Engineer: The target is an Arm DNA-binding domain-containing protein from Sphingomonadaceae.

Target sequence: MPSDRPGLAGKTTILTYIQINAAKPREKAWTLSDSQSLYLVIQPNGSKLWRFNYRFLDKQKKLHLGGWPTISLAEARARRDEAKKKIANGIDPALDKKRARIAANGLPAMIGPVS

Starting antibody Fv: VH: EVQLVQSGAEVKKPGASVKVSCKASGYTFKYYPMYWVRQAPGQGLEWIGEIYPYYGQTNFNEKFKSRATLTVDTSTSTAYLELSSLRSEDTAVYYCARPDEGIYWGQGTLVTVSS VL: DIQMTQSPSSLSASVGDRVTITCKASQNINNALAWFQQKPGKAPKGLIYSASTLQSGVPSRFSGSGSGTDFTLTISSLQPEDFATYYCQQLLRLPRTFGQGTKVEIK

Analyst: Every structure and binding outcome here is computed rather than measured.

Engineer: Numbering each chain sequentially, the first trial makes heavy-chain (HC) swaps P33→N and Y54→H. P33 has no steady contact, while Y54 hydrogen-bonds to target Q36 and D81. What happens?

Analyst: The pair is a predicted gain and becomes the current lead. HC N33 hydrogen-bonds to target R77 and the L15 backbone, H54 keeps a bond to D81, and the pose shifts. Adding a polar anchor may help, but the swaps share the credit.

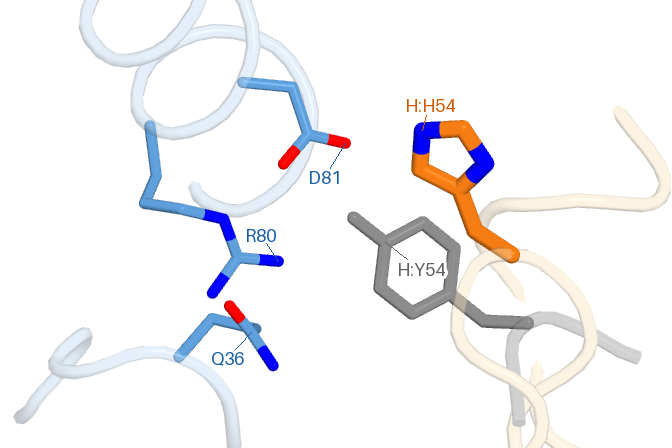
HC Y54→H near target Q36, R80 and D81, with the old side chain gray, the new one orange and target residues blue. Here and below, any dashes link polar atoms that lie close in one sampled model; a bond that most other predictions lack is treated as absent in the text.

Engineer: HC Y31 lies against target A74, R77 and A78, its backbone bonded to R77. What about Y31→V?

Analyst: That is predicted to be neutral, so the lead stands. Valine loses A78 but keeps the rest. A backbone bond needs no aromatic ring, which probably explains the tolerance.

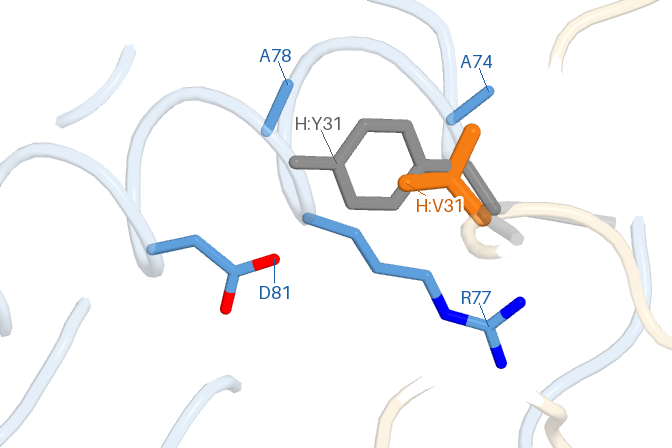
HC Y31→V beside target A74, R77, A78 and D81.

Engineer: Next come HC Y32→I and light-chain (LC) N30→M. Y32 touches target A74, and N30 meets A22 and K24, hydrogen-bonding to the A22 backbone.

Analyst: Predicted affinity is lower, and both are dropped. The model cannot place this design reliably, so its contacts are unknown. Methionine cannot reproduce asparagine's side-chain bond, but either swap could be responsible.

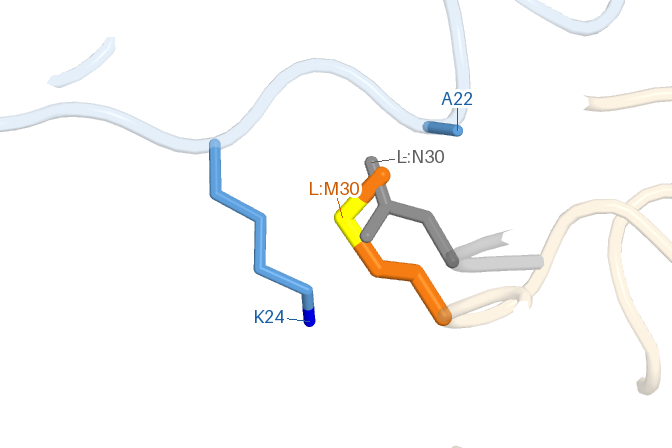
LC N30→M near target A22 and K24.

Engineer: How about HC P99→I with LC R93→E? Neither old residue touches the target consistently.

Analyst: This is expected to be a stronger binder and takes over as the current lead. HC I99 just grazes target I18, LC E93 has no steady partner, and HC Q57 gains contact with target T12. These contacts explain little; loop shape or overall charge may matter.

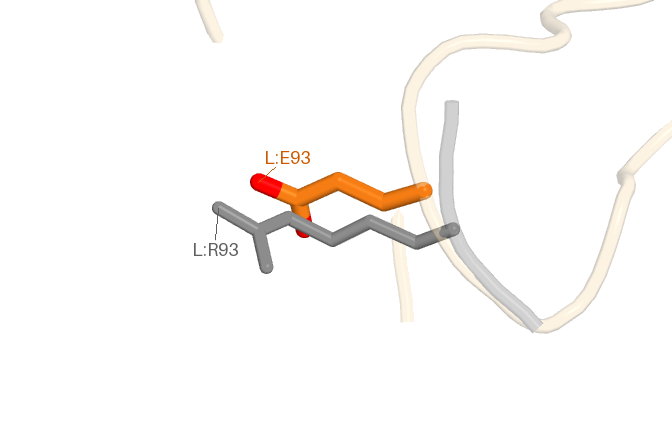
LC R93→E, with no target residue close enough to be drawn.

Engineer: HC Y55 rests against target Q36 and hydrogen-bonds to D81, while HC D100 skims target Y17. What do Y55→N and D100→N do?

Analyst: They give a predicted loss and are not kept. HC N100 gains contact with target T16 and a bond to the Y17 backbone, but N55 only brushes S35 and Q36. Asparagine may be too short to reach D81, though neither swap is tested alone.

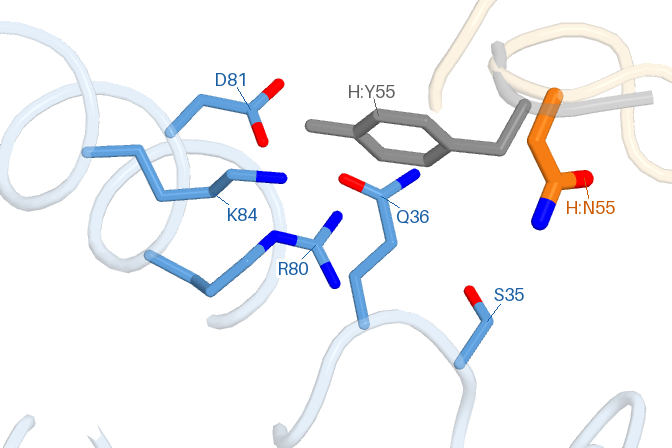
HC Y55→N near target S35, Q36 and D81.

Engineer: Suppose we make HC N33→I and I51→Y. N33 bonds to target L15 and R77, and I51 is marginally in touch with I14.

Analyst: The pair is predicted to be harmless, leaving the lead unchanged. HC I33 gives up those bonds and grazes target T16, while Y51 has no steady contact. The pose shifts, and HC Y55 picks up target I14 and D34, which may compensate.

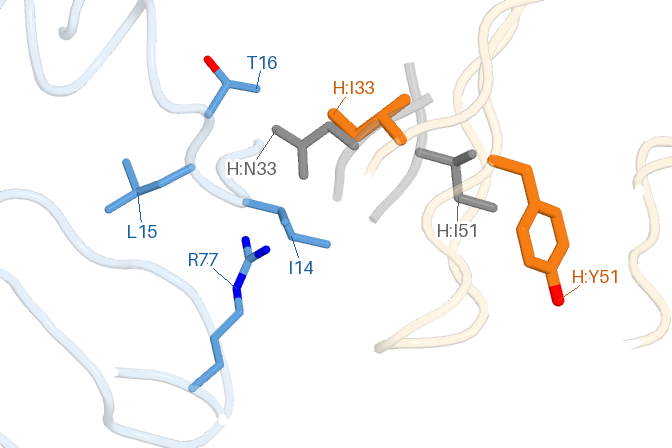
HC N33→I and I51→Y near target I14, L15, T16 and R77.

Engineer: LC R96 makes only light contact with target T16 and Q19. How does R96→Y fare?

Analyst: It is predicted to be beneficial and joins the current lead. LC Y96 hydrogen-bonds to target Q19, and HC D100 gains a bond to the target Y17 backbone. This lone swap earns the credit, plausibly because a rigid ring presents its hydroxyl to the glutamine more steadily than flexible arginine presents its tip.

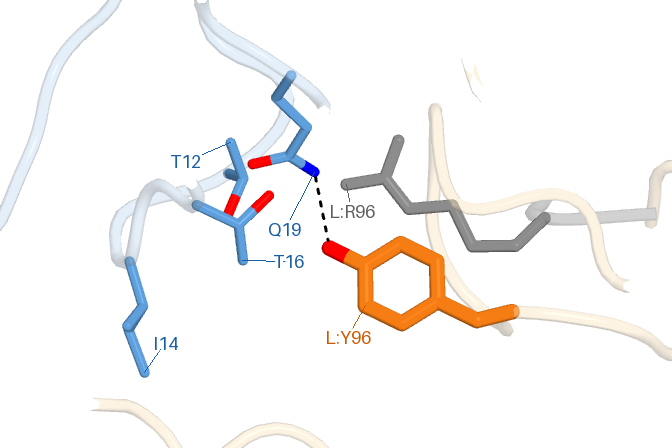
LC R96→Y near target T12, I14, T16 and Q19.

Engineer: Now HC Y32→F with LC A32→G. The tyrosine touches target A74, and the alanine brushes I18 and A22.

Analyst: Predicted affinity is about the same, so neither is adopted. Both replacements keep those contacts, suggesting that the hydroxyl and methyl are dispensable. Elsewhere, HC D100 loses target Y17 while LC Y49 gains I18.

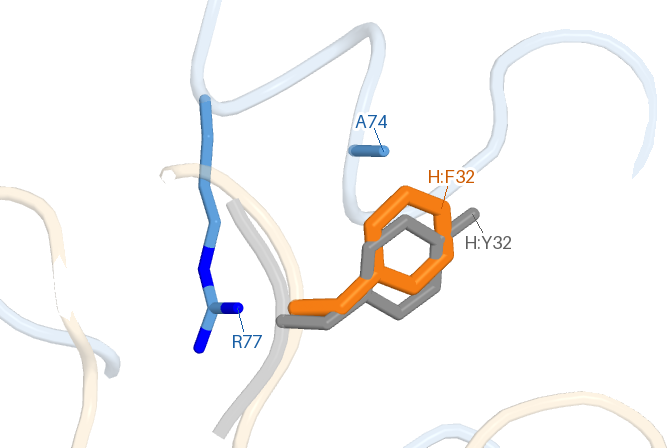
HC Y32→F beside target A74 and R77.

Engineer: What about HC Y31→W and LC L92→P? Y31 covers target A74, R77, A78 and D81, bonding to R77 and D81. L92 touches target L8, and its backbone bonds to Q19.

Analyst: The result is a large predicted loss, and the lead stays. HC W31 keeps the packing and the R77 bond but loses the D81 bond. LC P92 touches target P6 instead of L8 and Q19. Proline lacks a backbone NH and may distort the loop, though tryptophan's bulk could also contribute.

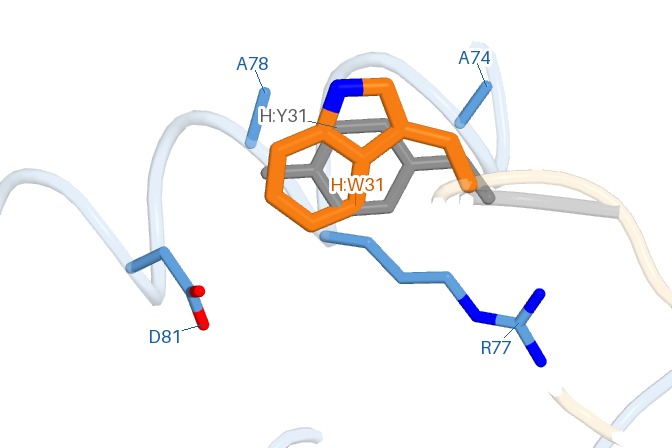
HC Y31→W beside target A74, R77, A78 and D81.

Engineer: HC E50 sits against target I14. What does E50→L do?

Analyst: It is predicted to be neutral and is left out. Leucine touches the same isoleucine, so this spot seems to need neither the charge nor extra hydrophobicity.

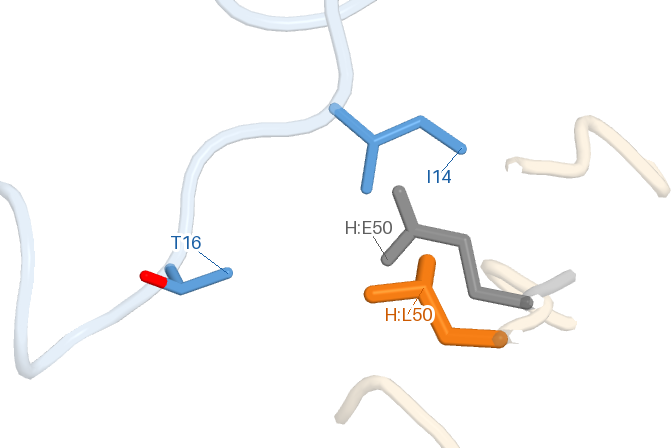
HC E50→L near target I14 and T16.

Engineer: Take HC Y52→S with LC L92→F. Y52 contacts target I14 and R77, while L92 has its L8 contact and Q19 bond.

Analyst: There is no real predicted change, and the lead holds. HC S52 keeps only target I14, and LC F92 merely skims Q19. Apparently neither the ring at HC 52 nor the bond from LC 92 is essential, so losing that bond is unlikely to explain the proline result by itself.

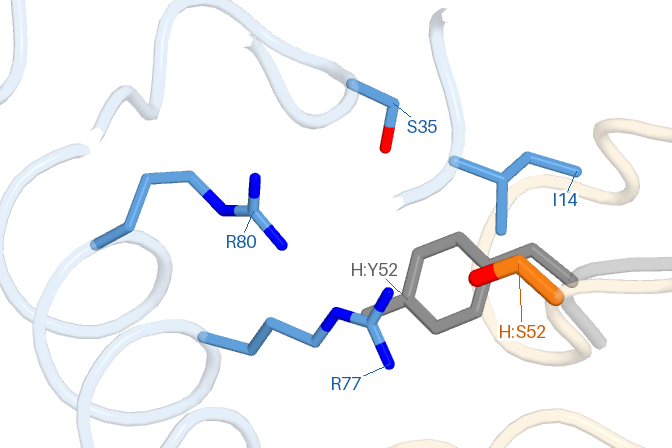
HC Y52→S near target I14, S35, R77 and R80.

Engineer: HC D100 touches target T16 and Y17 and bonds to the Y17 backbone. LC L91 lies against target I18. What of D100→S with L91→D?

Analyst: This design is expected to be a weaker binder and is set aside. HC S100 retains only faint contact with target Y17. LC D91 still meets I18 and adds a backbone bond to Q19. Putting a charge against isoleucine may be costly, but so may shortening HC 100.

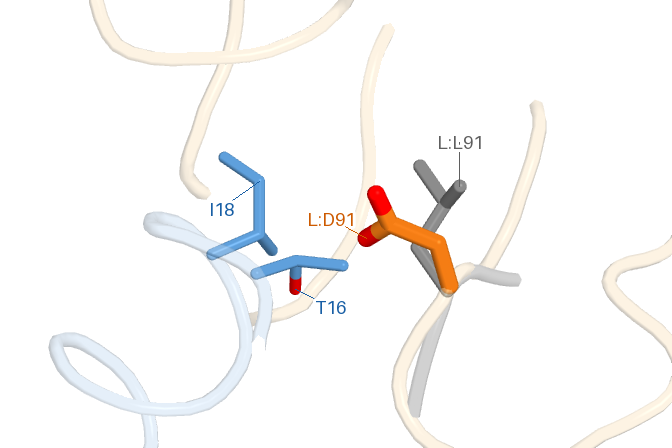
LC L91→D near target T16 and I18.

Engineer: Then HC Y52→V with H54→R? Y52 touches target I14 and R77, and H54 hydrogen-bonds to D81.

Analyst: Together they are predicted to be helpful, making this the current lead. HC V52 keeps both contacts with less bulk, and R54 forms a salt bridge with target D81. HC N59 also gains a bond to target T12 and LC Y49 reaches I18, while HC D100 loses its Y17 bond. Charge pairing is a plausible contributor, though it is not isolated.

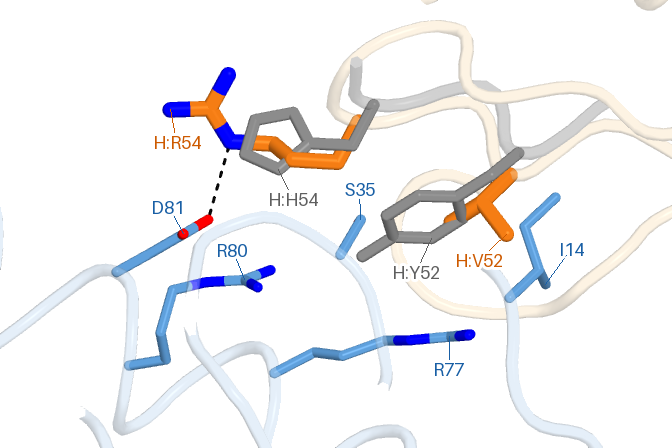
HC Y52→V and H54→R near target I14, R77, R80 and D81.

Engineer: With HC R54 salt-bridged to target D81 and HC E101 against target Y17, what follows from R54→H and E101→I?

Analyst: Predicted affinity falls, so the lead is retained. HC H54 trades the salt bridge for a hydrogen bond, and I101 still touches target Y17. Histidine may suit D81 less well, or removing the glutamate may carry a cost the contacts don't show.

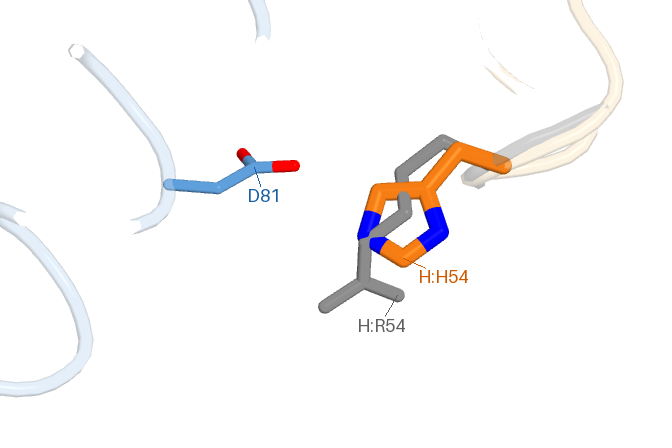
HC R54→H beside target D81.

Engineer: Another trial pairs HC R54→Y with I99→L. R54 has its bridge to target D81, and I99 has no steady contact in this lead.

Analyst: The combination is predicted to be deleterious and is not carried forward. HC Y54 touches target D81 without bonding, L99 grazes I18, and LC Y49 loses I18, although HC D100 regains its Y17 bond. This pair alone cannot tell us which swap matters.

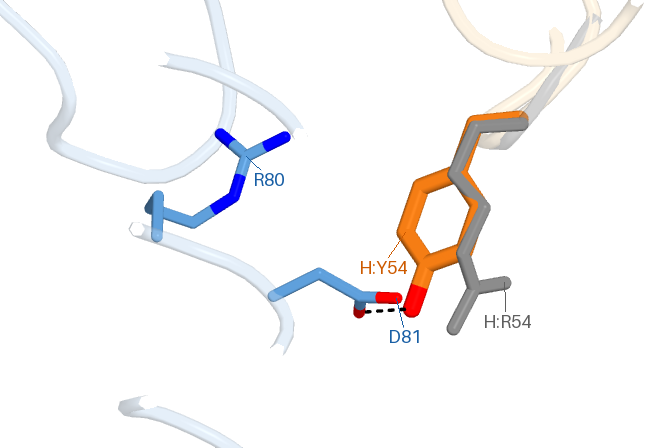
HC R54→Y near target R80 and D81.

Engineer: How about HC N33→L and LC L91→M? N33 bonds to target L15 and R77, and L91 contacts I18.

Analyst: They are predicted to be harmful, and both are discarded. HC L33 exchanges its bonds for contact with target I14, while LC M91 stays against I18. Neighboring contacts go too, including the bond from HC N59 to target T12. Since isoleucine at HC 33 is tolerated in another pairing, the missing asparagine bonds are probably not the whole explanation.

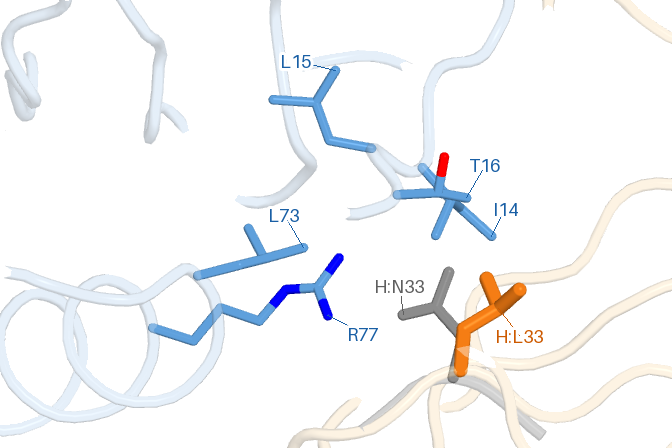
HC N33→L near target I14, L15, T16 and R77.

Engineer: And HC R54→Y alone, replacing the residue that salt-bridges target D81?

Analyst: It is predicted to be neutral, so the lead remains. HC Y54 hydrogen-bonds to target D81 and touches R77. The pose shifts, with HC Y55 gaining target I14 and D34 as HC Y31 loses R77 and A78. The salt bridge therefore looks replaceable, and the earlier loss points to HC I99→L, at least alongside tyrosine.

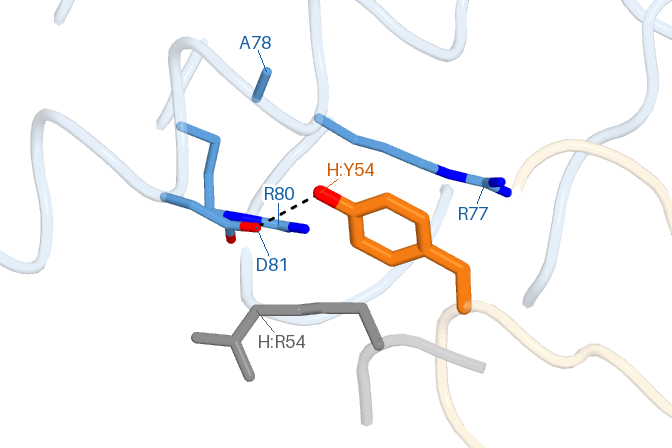
HC R54→Y near target R77, A78, R80 and D81.

Engineer: Which design is best overall?

Analyst: The one carrying HC P33→N, Y52→V, Y54→R and P99→I, with LC R93→E and R96→Y. Its predicted affinity is far higher than the start's, and its interface is modelled with confidence.

Final sequence: VH: EVQLVQSGAEVKKPGASVKVSCKASGYTFKYYNMYWVRQAPGQGLEWIGEIVPRYGQTNFNEKFKSRATLTVDTSTSTAYLELSSLRSEDTAVYYCARIDEGIYWGQGTLVTVSS VL: DIQMTQSPSSLSASVGDRVTITCKASQNINNALAWFQQKPGKAPKGLIYSASTLQSGVPSRFSGSGSGTDFTLTISSLQPEDFATYYCQQLLELPYTFGQGTKVEIK

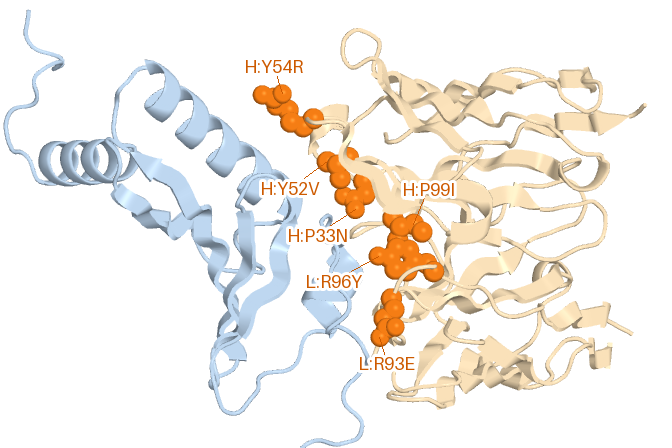
The whole final complex, with the target pale blue, the binder pale orange and side chains that differ from the start as orange spheres.

Engineer: What does this target want from a binder?

Analyst: The predictions favor covering two regions. On the target helix around A74, R77 and D81, they favor hydrogen-bond donors long enough to reach D81: tyrosine at HC 55, and arginine or tyrosine at HC 54. HC N33 links target R77 to the L15 backbone, though a shifted pose can manage without it. HC 31 accepts tyrosine or valine, HC 32 either tyrosine or phenylalanine, and HC 50 and 52 tolerate varied side chains against target I14.

Along target Y17 to A22, the best-supported choice is tyrosine at LC 96, bonding to Q19. The predictions also favor keeping leucine at LC 91 against target I18, asparagine at LC 30 for the A22 backbone, the acidic HC 100 and 101 beside Y17, and isoleucine at HC 99, though that evidence comes from paired swaps.

The combination most to avoid is HC W31 with LC P92. Shortening HC 55, putting a charge at LC 91 and using leucine at HC 99 also warrant caution, as each appears in a pair with lower predicted affinity.